# Reshaping a minibinder against a Spirurina polysaccharide biosynthesis domain protein

The surface in question was a mostly helical patch with an adjoining loop, where hydrophobic and charged side chains lay close together. It belonged to a polysaccharide biosynthesis domain-containing protein from Spirurina, and the binder was a helical miniprotein of 71 residues. All structures and binding effects described here were predicted by computer, and none was measured in a laboratory.

Target sequence: MTKPGKSSFVAVESVSYEVAEYNNDPSFEIAWAVKAAERANIHMSLLLICNTKELTIHKKFSVIYDKFREIFPEMNVEKVTEIELKGENNQQWFIFCEYFKEVEDYNIATIMRIRVDGAYIESNTIIVPKIIFLAVKVARNKEGLNENCKKSFKMDYERIRREGEYLLEVAKYCCTVLFIVRA

Starting binder: MEELLRELRQTNEQIKVASGGEREQLKSKAVKLIQKIYYHLQNDKYSQQDLDRFERITLALMPAYYDLDQQ

Backbone model:
Amino acid sequence: MTKPGKSSFVAVESVSYEVAEYNNDPSFEIAWAVKAAERANIHMSLLLICNTKELTIHKKFSVIYDKFREIFPEMNVEKVTEIELKGENNQQWFIFCEYFKEVEDYNIATIMRIRVDGAYIESNTIIVPKIIFLAVKVARNKEGLNENCKKSFKMDYERIRREGEYLLEVAKYCCTVLFIVRA
Amino acid sequence: MEELLRELRQTNEQIKVASGGEREQLKSKAVKLIQKIYYHLQNDKYSQQDLDRFERITLALMPAYYDLDQQ
Repeated sequence: MTKPGKSSFVAVESVSYEVAEYNNDPSFEIAWAVKAAERANIHMSLLLICNTKELTIHKKFSVIYDKFREIFPEMNVEKVTEIELKGENNQQWFIFCEYFKEVEDYNIATIMRIRVDGAYIESNTIIVPKIIFLAVKVARNKEGLNENCKKSFKMDYERIRREGEYLLEVAKYCCTVLFIVRA
Repeated sequence: MEELLRELRQTNEQIKVASGGEREQLKSKAVKLIQKIYYHLQNDKYSQQDLDRFERITLALMPAYYDLDQQ
């Protein structure tokens, strides 16, 4: 018996997720999905309207970026899948996340785009701890990837927007997969 | 932070009724305000309530910024 709609959705095995205030009550799952969709929408909005190299210039992002590239000097952040997030990288990601465990909600489940050249859609989303999301975000910004790919993900965004409320449905799907994995 | 968020909201409302060059100047002002607010939020000095307000106001800008509210 196979689960319908399985995607590349992945949880990092070596790092515990915290869904601390949600006790697998369905109403809390909906609340998580609503908030995750809002955060994804604001992130896409900032990427679309701002110079993305200017979005992560605060000193704390420089600290995150420097540590990320110290541990992962060669990781390609144009596309981040379960290959980059699991397996031989498990120990390095654990060390990275532990270094930043003082960051508020550092390990809370966060929706991230898999490929930098696409929008937030079901086939281009993965759930990671917040600190991993921040590392990839700052790397994509500082290394010019978001700015270079803006035309591409803008096209995706405009298509999705004309088709309606897509991102909340993606977040609801990710929430279902997240709680199945945790259960 | 309150003053910046208030100014951003006001700028968003002004965009909705402006046209031509004034509208484009207001969009540029809104982007600069968003970048300034976002810079300060990144230092974790502000409440979750401030972050939520920023997110809602910024999302409200998007239709006007892309002129989708005038179709």

Each mutant was made from the working design, the best binder up to that point, and compared with it. Substitutions always refer to the binder.

## Gln48→Tyr

Gln48 lay in helix 3, with no assignable contacts because the starting design had no reliable pose. Tyrosine was computed to be neutral and was not kept. The binder's placement remained uncertain.

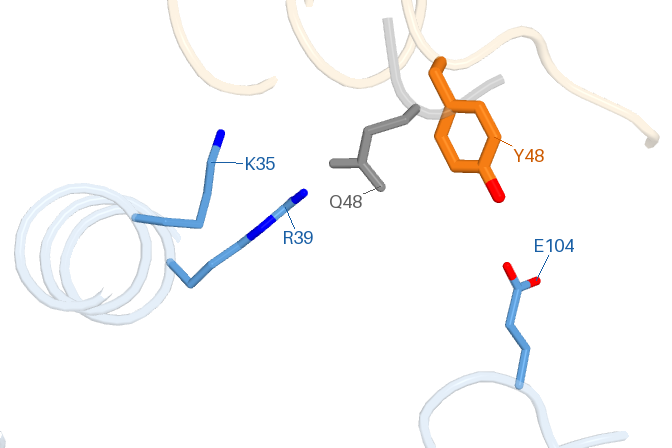
Gln48→Tyr is shown with target Lys35, Arg39 and Glu104, the old side chain in gray, the new in orange and the target's residues in blue. Dashes in these pictures mark polar contacts in a single prediction; the text counts only contacts that most of the models share.

## Gln14→Lys

Gln14, in helix 1, likewise had no known partner. With lysine the modelled interface improved, and this mutant became the working design. Lys14 made no consistent contact with the target, so the contacts did not explain the gain.

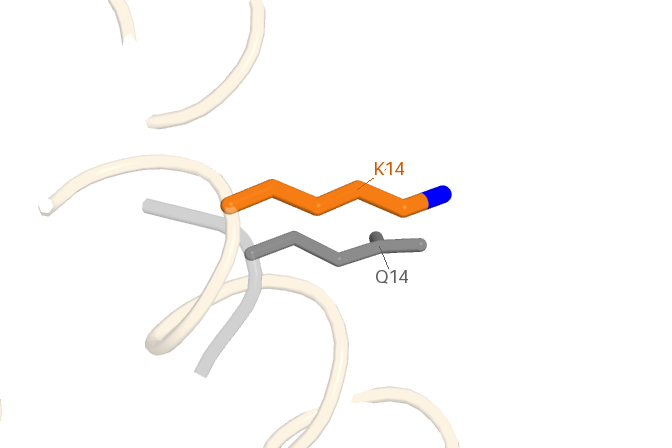
Gln14→Lys is shown with no target residue close enough to draw.

## Pro63→His

Pro63, in helix 3, grazed target Arg161. Histidine was computed to be unfavorable, and proline stayed. The mutant had no dependable pose from which to read a cause.

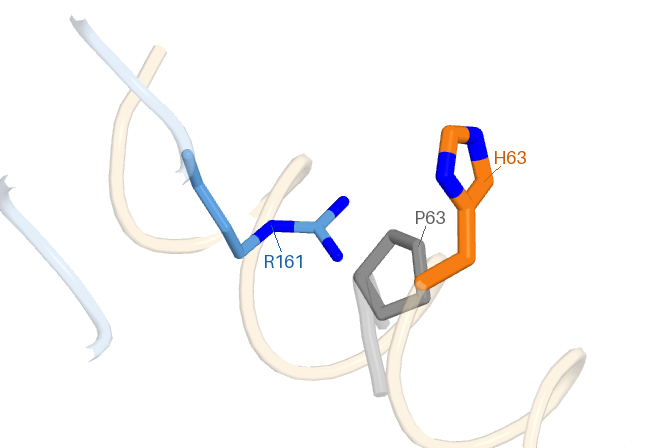
Pro63→His is overlaid on the earlier pose beside target Arg161.

## Ile34→Leu/Phe54→Gln/Glu55→Gly

Ile34, in helix 2, brushed target Leu46, Ile49 and Cys50. In helix 3, Phe54 grazed target Leu46 and Glu55 rested against target Ile42. The modelled interface deteriorated sharply, and the set was dropped. No reliable pose remained. Losing an aromatic ring and putting flexible glycine in a helix could both have hurt, but their effects were not separated.

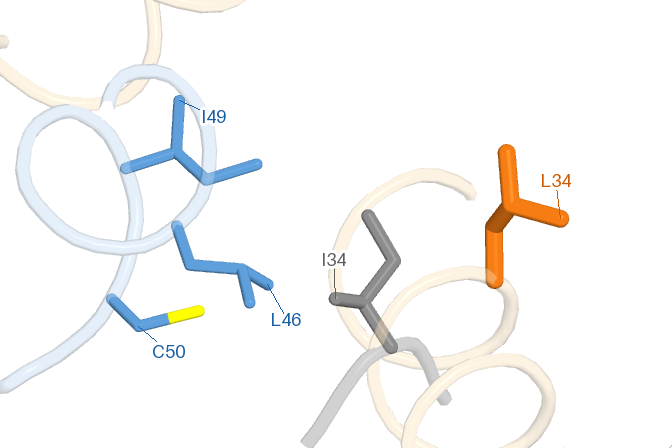
Ile34→Leu is overlaid on the earlier pose with target Leu46, Ile49 and Cys50.

## Tyr39→Asp/Glu55→Asp/Tyr66→Asn

Tyr39, in helix 2, lay against target Ile57 and His58, while in helix 3 Glu55 met target Ile42 and Tyr66 met target Lys154. This combination was computed to be strongly unfavorable and was discarded. The binder could no longer be placed with confidence. All three replacements were shorter and relatively poor helix formers, which may have mattered collectively.

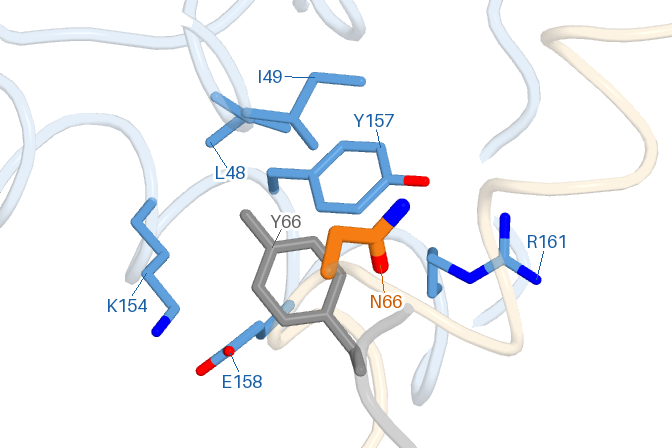
Tyr66→Asn is overlaid on the earlier pose with target residues including Ile49, Lys154 and Tyr157.

## Gln35→Phe/Asn43→Pro/Leu59→Gln

In helix 2, Gln35 touched target Cys50 and hydrogen-bonded to the backbone of target Asn51, and Asn43 packed and hydrogen-bonded with target His58. Leu59, in helix 3, sat against target Asn41 and Ile42. A large deterioration of the modelled interface ruled the mutant out. Its pose was unresolved, with a helix-disrupting proline, lost hydrogen bonds and lost hydrophobic packing all possible causes.

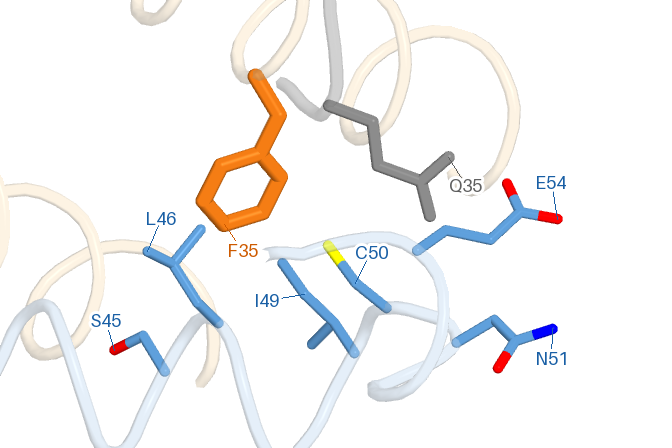
Gln35→Phe is overlaid on the earlier pose with target residues including Ile49, Cys50 and Asn51.

## Gln48→Glu/Phe54→Tyr/Pro63→Lys

In helix 3, Gln48 had no regular partner, while Phe54 and Pro63 lightly touched target Leu46 and Arg161, respectively. Together the substitutions were computed to be highly unfavorable, and none was retained. No trustworthy pose emerged. A lysine near target Arg161, or a hydroxyl near the leucine, might have been costly.

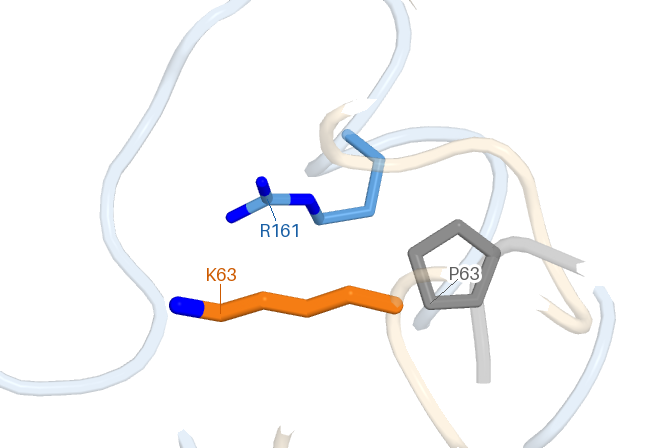
Pro63→Lys is shown with target Arg161.

## Glu2→Asp

Glu2, at the start of helix 1, had no lasting contact with the target. The modelled interface deteriorated on shortening it, so glutamate stayed. The pose became uncertain, for reasons the contacts did not reveal.

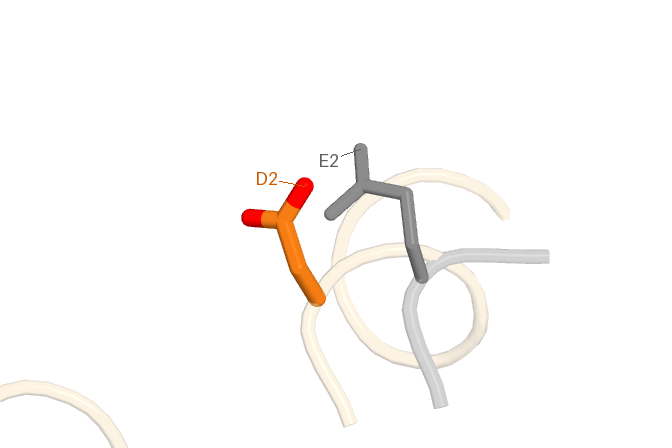
Glu2→Asp is shown with no target residue within drawing range.

## Gln35→Arg/Tyr39→Phe/Leu68→Phe

Gln35 contacted target Cys50 and the backbone of target Asn51, Tyr39 leaned on target Ile57 and His58, and Leu68 in helix 3 skimmed target Arg161. The trio was computed to be very unfavorable and was set aside. Without a credible pose, no single substitution could be blamed.

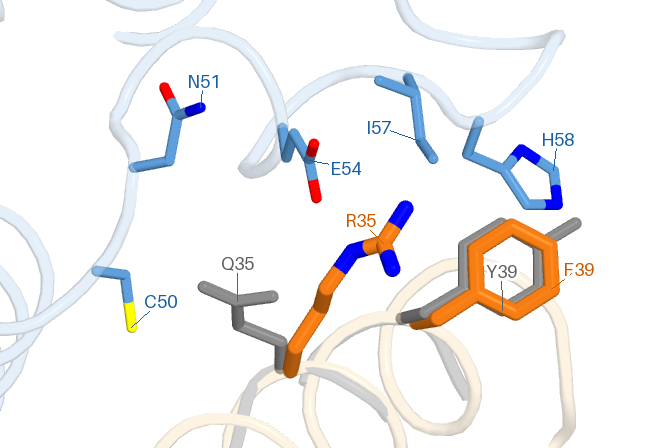
Gln35→Arg/Tyr39→Phe is overlaid on the earlier pose with target Cys50, Asn51, Glu54, Ile57 and His58.

## Gln42→Glu/Asp50→Glu/Pro63→His

Gln42, in helix 2, hydrogen-bonded to the backbone of target Leu55 and packed against target Phe61. Asp50, in helix 3, had no stable partner, and Pro63 grazed target Arg161. The modelled interface improved greatly, and this mutant became the working design.

The binder shifted. Glu42 lightly touched target Ile57, His58, Lys130 and Leu134, His63 brushed target Ser45, Tyr157 and Arg161, and Glu50 had no consistent contact. Binder Ile34, Gln35 and Tyr38 gained packing against target Ile49, Leu55 and Ile42, respectively. Meanwhile Val31 left target Ile49, Tyr38 left target Leu55, and Asn43 lost its hydrogen bond to target His58.

The gain probably came from this reseating on hydrophobic side chains. No one substitution could be credited, and His63 alone had been computed to be unfavorable.

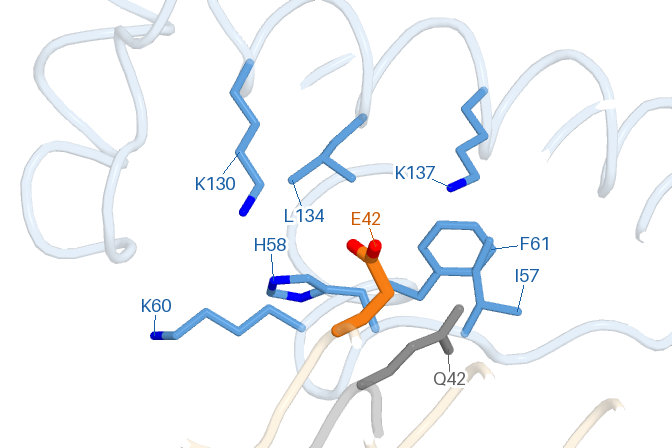
Gln42→Glu is shown with target residues including Ile57, His58, Lys130 and Leu134.

## Asn43→Val

Asn43 now packed against target His58 and Lys59 and hydrogen-bonded to the latter's backbone. Valine was computed to be strongly unfavorable, and asparagine stayed.

The binder moved again, putting Val43 and Glu42 against target Phe61. Tyr38 returned to target Leu55 and Gln35 bonded to the backbone of target Glu54, but Ile34 lost target Ile49 and Gln35 lost target Cys50 and Leu55. Valine's side chain cannot hydrogen-bond, which suggested that the asparagine amide had anchored helix 2 to the target's loop.

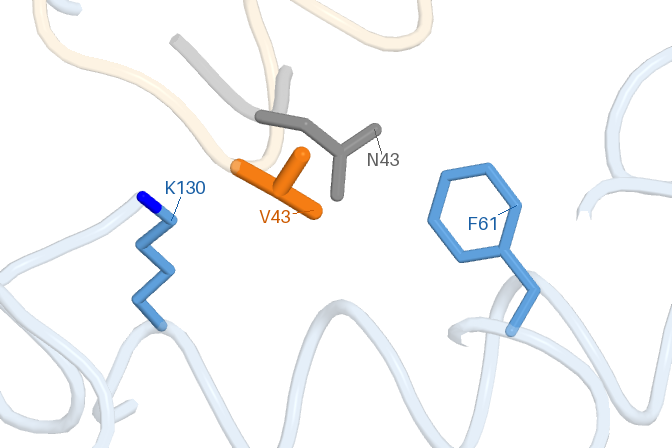
Asn43→Val is shown with target Phe61 and Lys130, the old binder overlaid on the new pose.

## Gln35→Lys

Gln35 rested on target Cys50 and Leu55. Lysine left the modelled interface essentially unchanged and was not adopted. It kept both contacts, presumably because its methylene chain could pack much as glutamine's did.

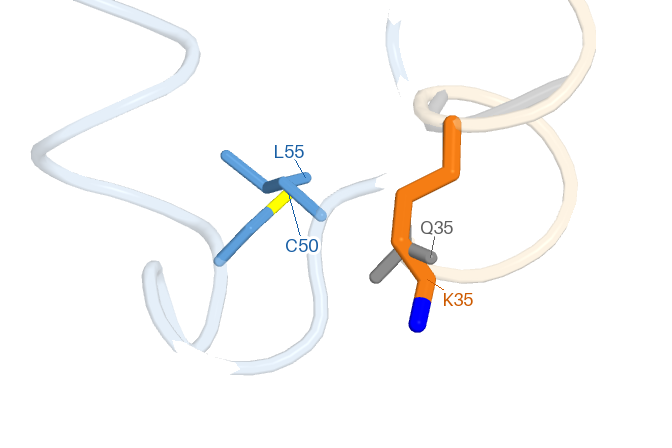
Gln35→Lys is shown with target Cys50 and Leu55.

## Tyr66→Leu

Tyr66 packed against target Leu48, Ile49, Lys154, Tyr157 and Glu158, and also hydrogen-bonded to that glutamate. Leucine was computed to be about neutral, so tyrosine remained.

Leu66 contacted target Ser45 and Ile49, and binder Gln70 lost its hydrogen bond to target Lys154. New contacts may have compensated: Val31 reached target Ile49, Met62 reached target Ile42, and His63 hydrogen-bonded to target Tyr157.

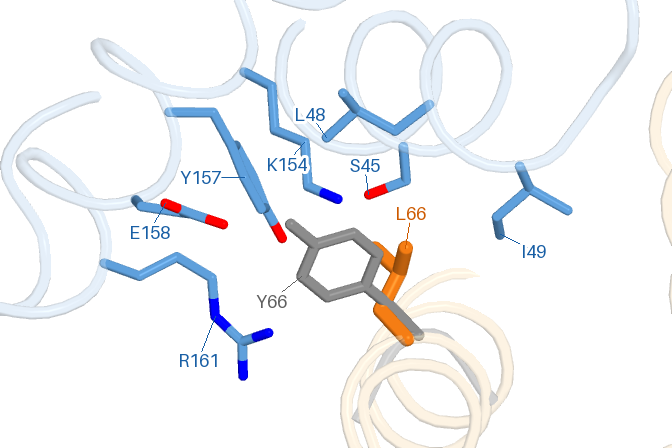
Tyr66→Leu is shown with target residues including Ile49, Lys154, Tyr157 and Glu158.

## Leu51→Ile

Leu51, in helix 3, only skimmed target Arg39. The modelled interface held steady with isoleucine, which was not carried forward. Ile51 brushed target Lys35 and Arg39, probably too lightly for its shape to matter.

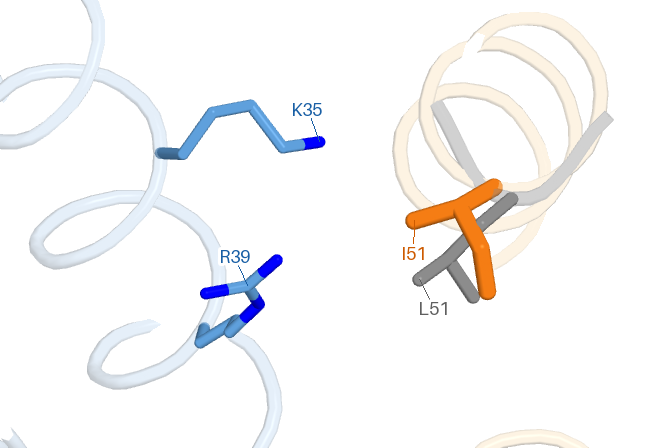
Leu51→Ile is shown with target Lys35 and Arg39.

## Leu51→Gly/Tyr65→Glu/Gln70→Glu

Along helix 3, Leu51 grazed target Arg39, Tyr65 covered target Ile49, and Gln70 hydrogen-bonded to target Lys154. The modelled interface deteriorated severely, and the mutant was rejected. It had no reliable pose. Glycine may have loosened the helix, or a carboxylate may have been a poor neighbor for the isoleucine.

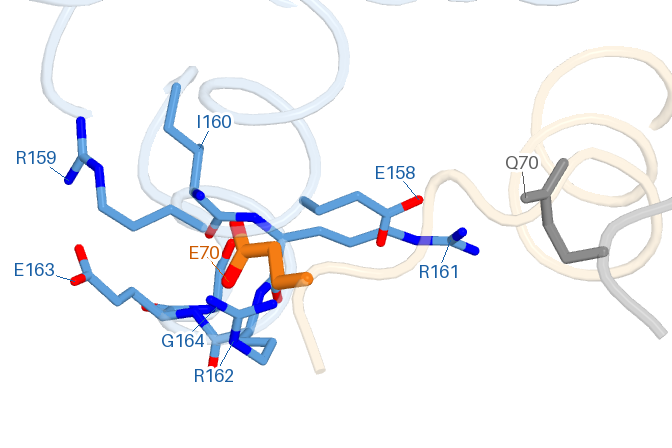
Gln70→Glu is overlaid on the earlier pose with target residues Glu158 through Gly164.

## Tyr39→Glu

Tyr39 lay against target Thr56 and Lys59. Glutamate was computed to make little difference, and tyrosine was retained. Glu39 made only glancing contact with target Thr56 and Ile57, suggesting that the ring contributed little in this pose.

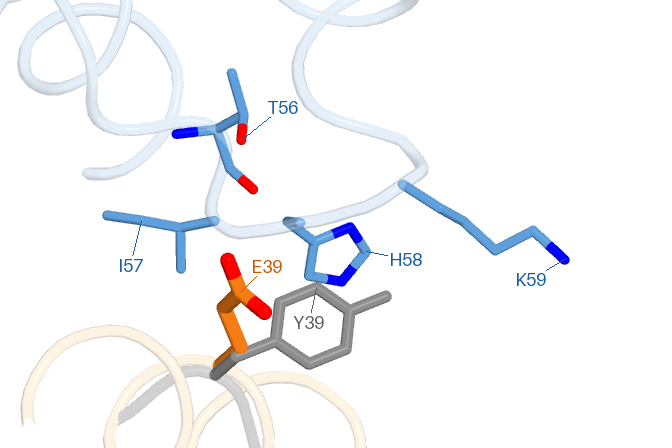
Tyr39→Glu is shown with target Thr56, Ile57, His58 and Lys59.

## Lys45→Asp/Leu51→Lys/His63→Glu

Lys45, in a binder loop, grazed target Glu104, Leu51 grazed target Arg39, and His63 brushed target Ser45, Tyr157 and Arg161. The set was computed to be roughly neutral and was not kept. Asp45 sat near the like charge of target Glu104, Lys51 skimmed target Lys35, and Glu63 kept histidine's light contacts. These positions seemed peripheral, although opposing effects could have cancelled.

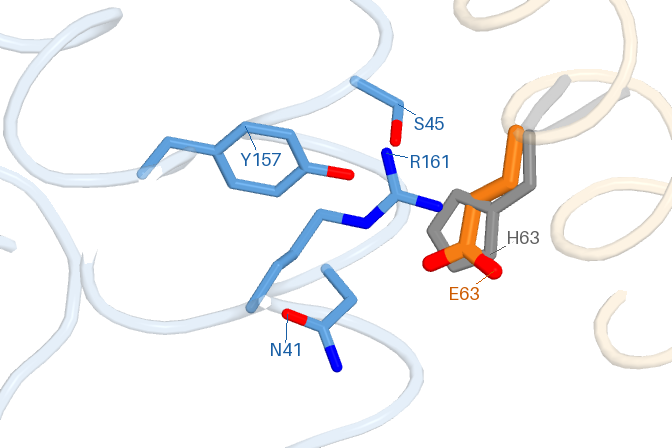
His63→Glu is shown with target Asn41, Ser45, Tyr157 and Arg161.

## The resulting design and what the target wants

The best design carried Gln14→Lys/Gln42→Glu/Asp50→Glu/Pro63→His. Its modelled interface was greatly improved over the start and was predicted with confidence.

Final binder: MEELLRELRQTNEKIKVASGGEREQLKSKAVKLIQKIYYHLENDKYSQQELDRFERITLALMHAYYDLDQQ

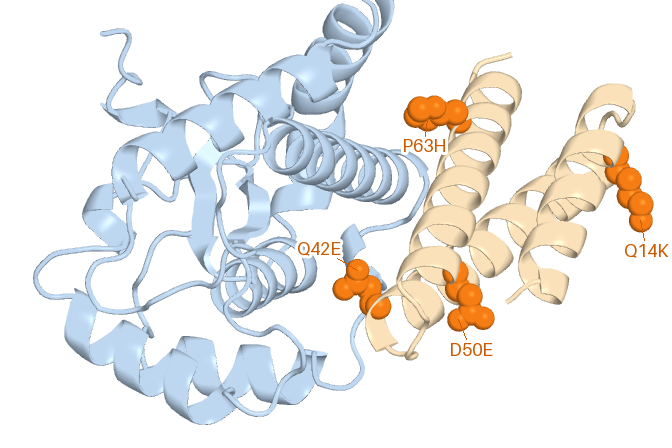
The final complex is shown with the target in pale blue, the binder in pale orange and side chains that differ from the start as orange spheres.

The predictions favored hydrophobic side chains from helices 2 and 3 over target Ile42, Leu46, Ile49 and Cys50. Binder Val31, Ile34, Tyr38, Leu59, Met62 and Tyr65 supplied them, with Tyr38 also hydrogen-bonding to target Lys137. Acidic residues met the basic rim: Asp52 paired with target Lys35, Glu55 with target Lys35 and Arg39 despite nearby target Glu38, and Asp67 with target Arg161. These roles rested on the modelled structure, as none of these positions was varied alone.

The clearest single-position preference was for asparagine at binder position 43, hydrogen-bonded to the target's loop backbone. The final pose tolerated lysine at 35, glutamate at 39, isoleucine at 51 and leucine at 66. The predictions argued against valine at 43 and, less directly, against combinations that put glycine or proline into the contacting helices or made the hydrophobic face polar. They also favored keeping Glu2 and Lys14, although neither had a consistent contact with the target.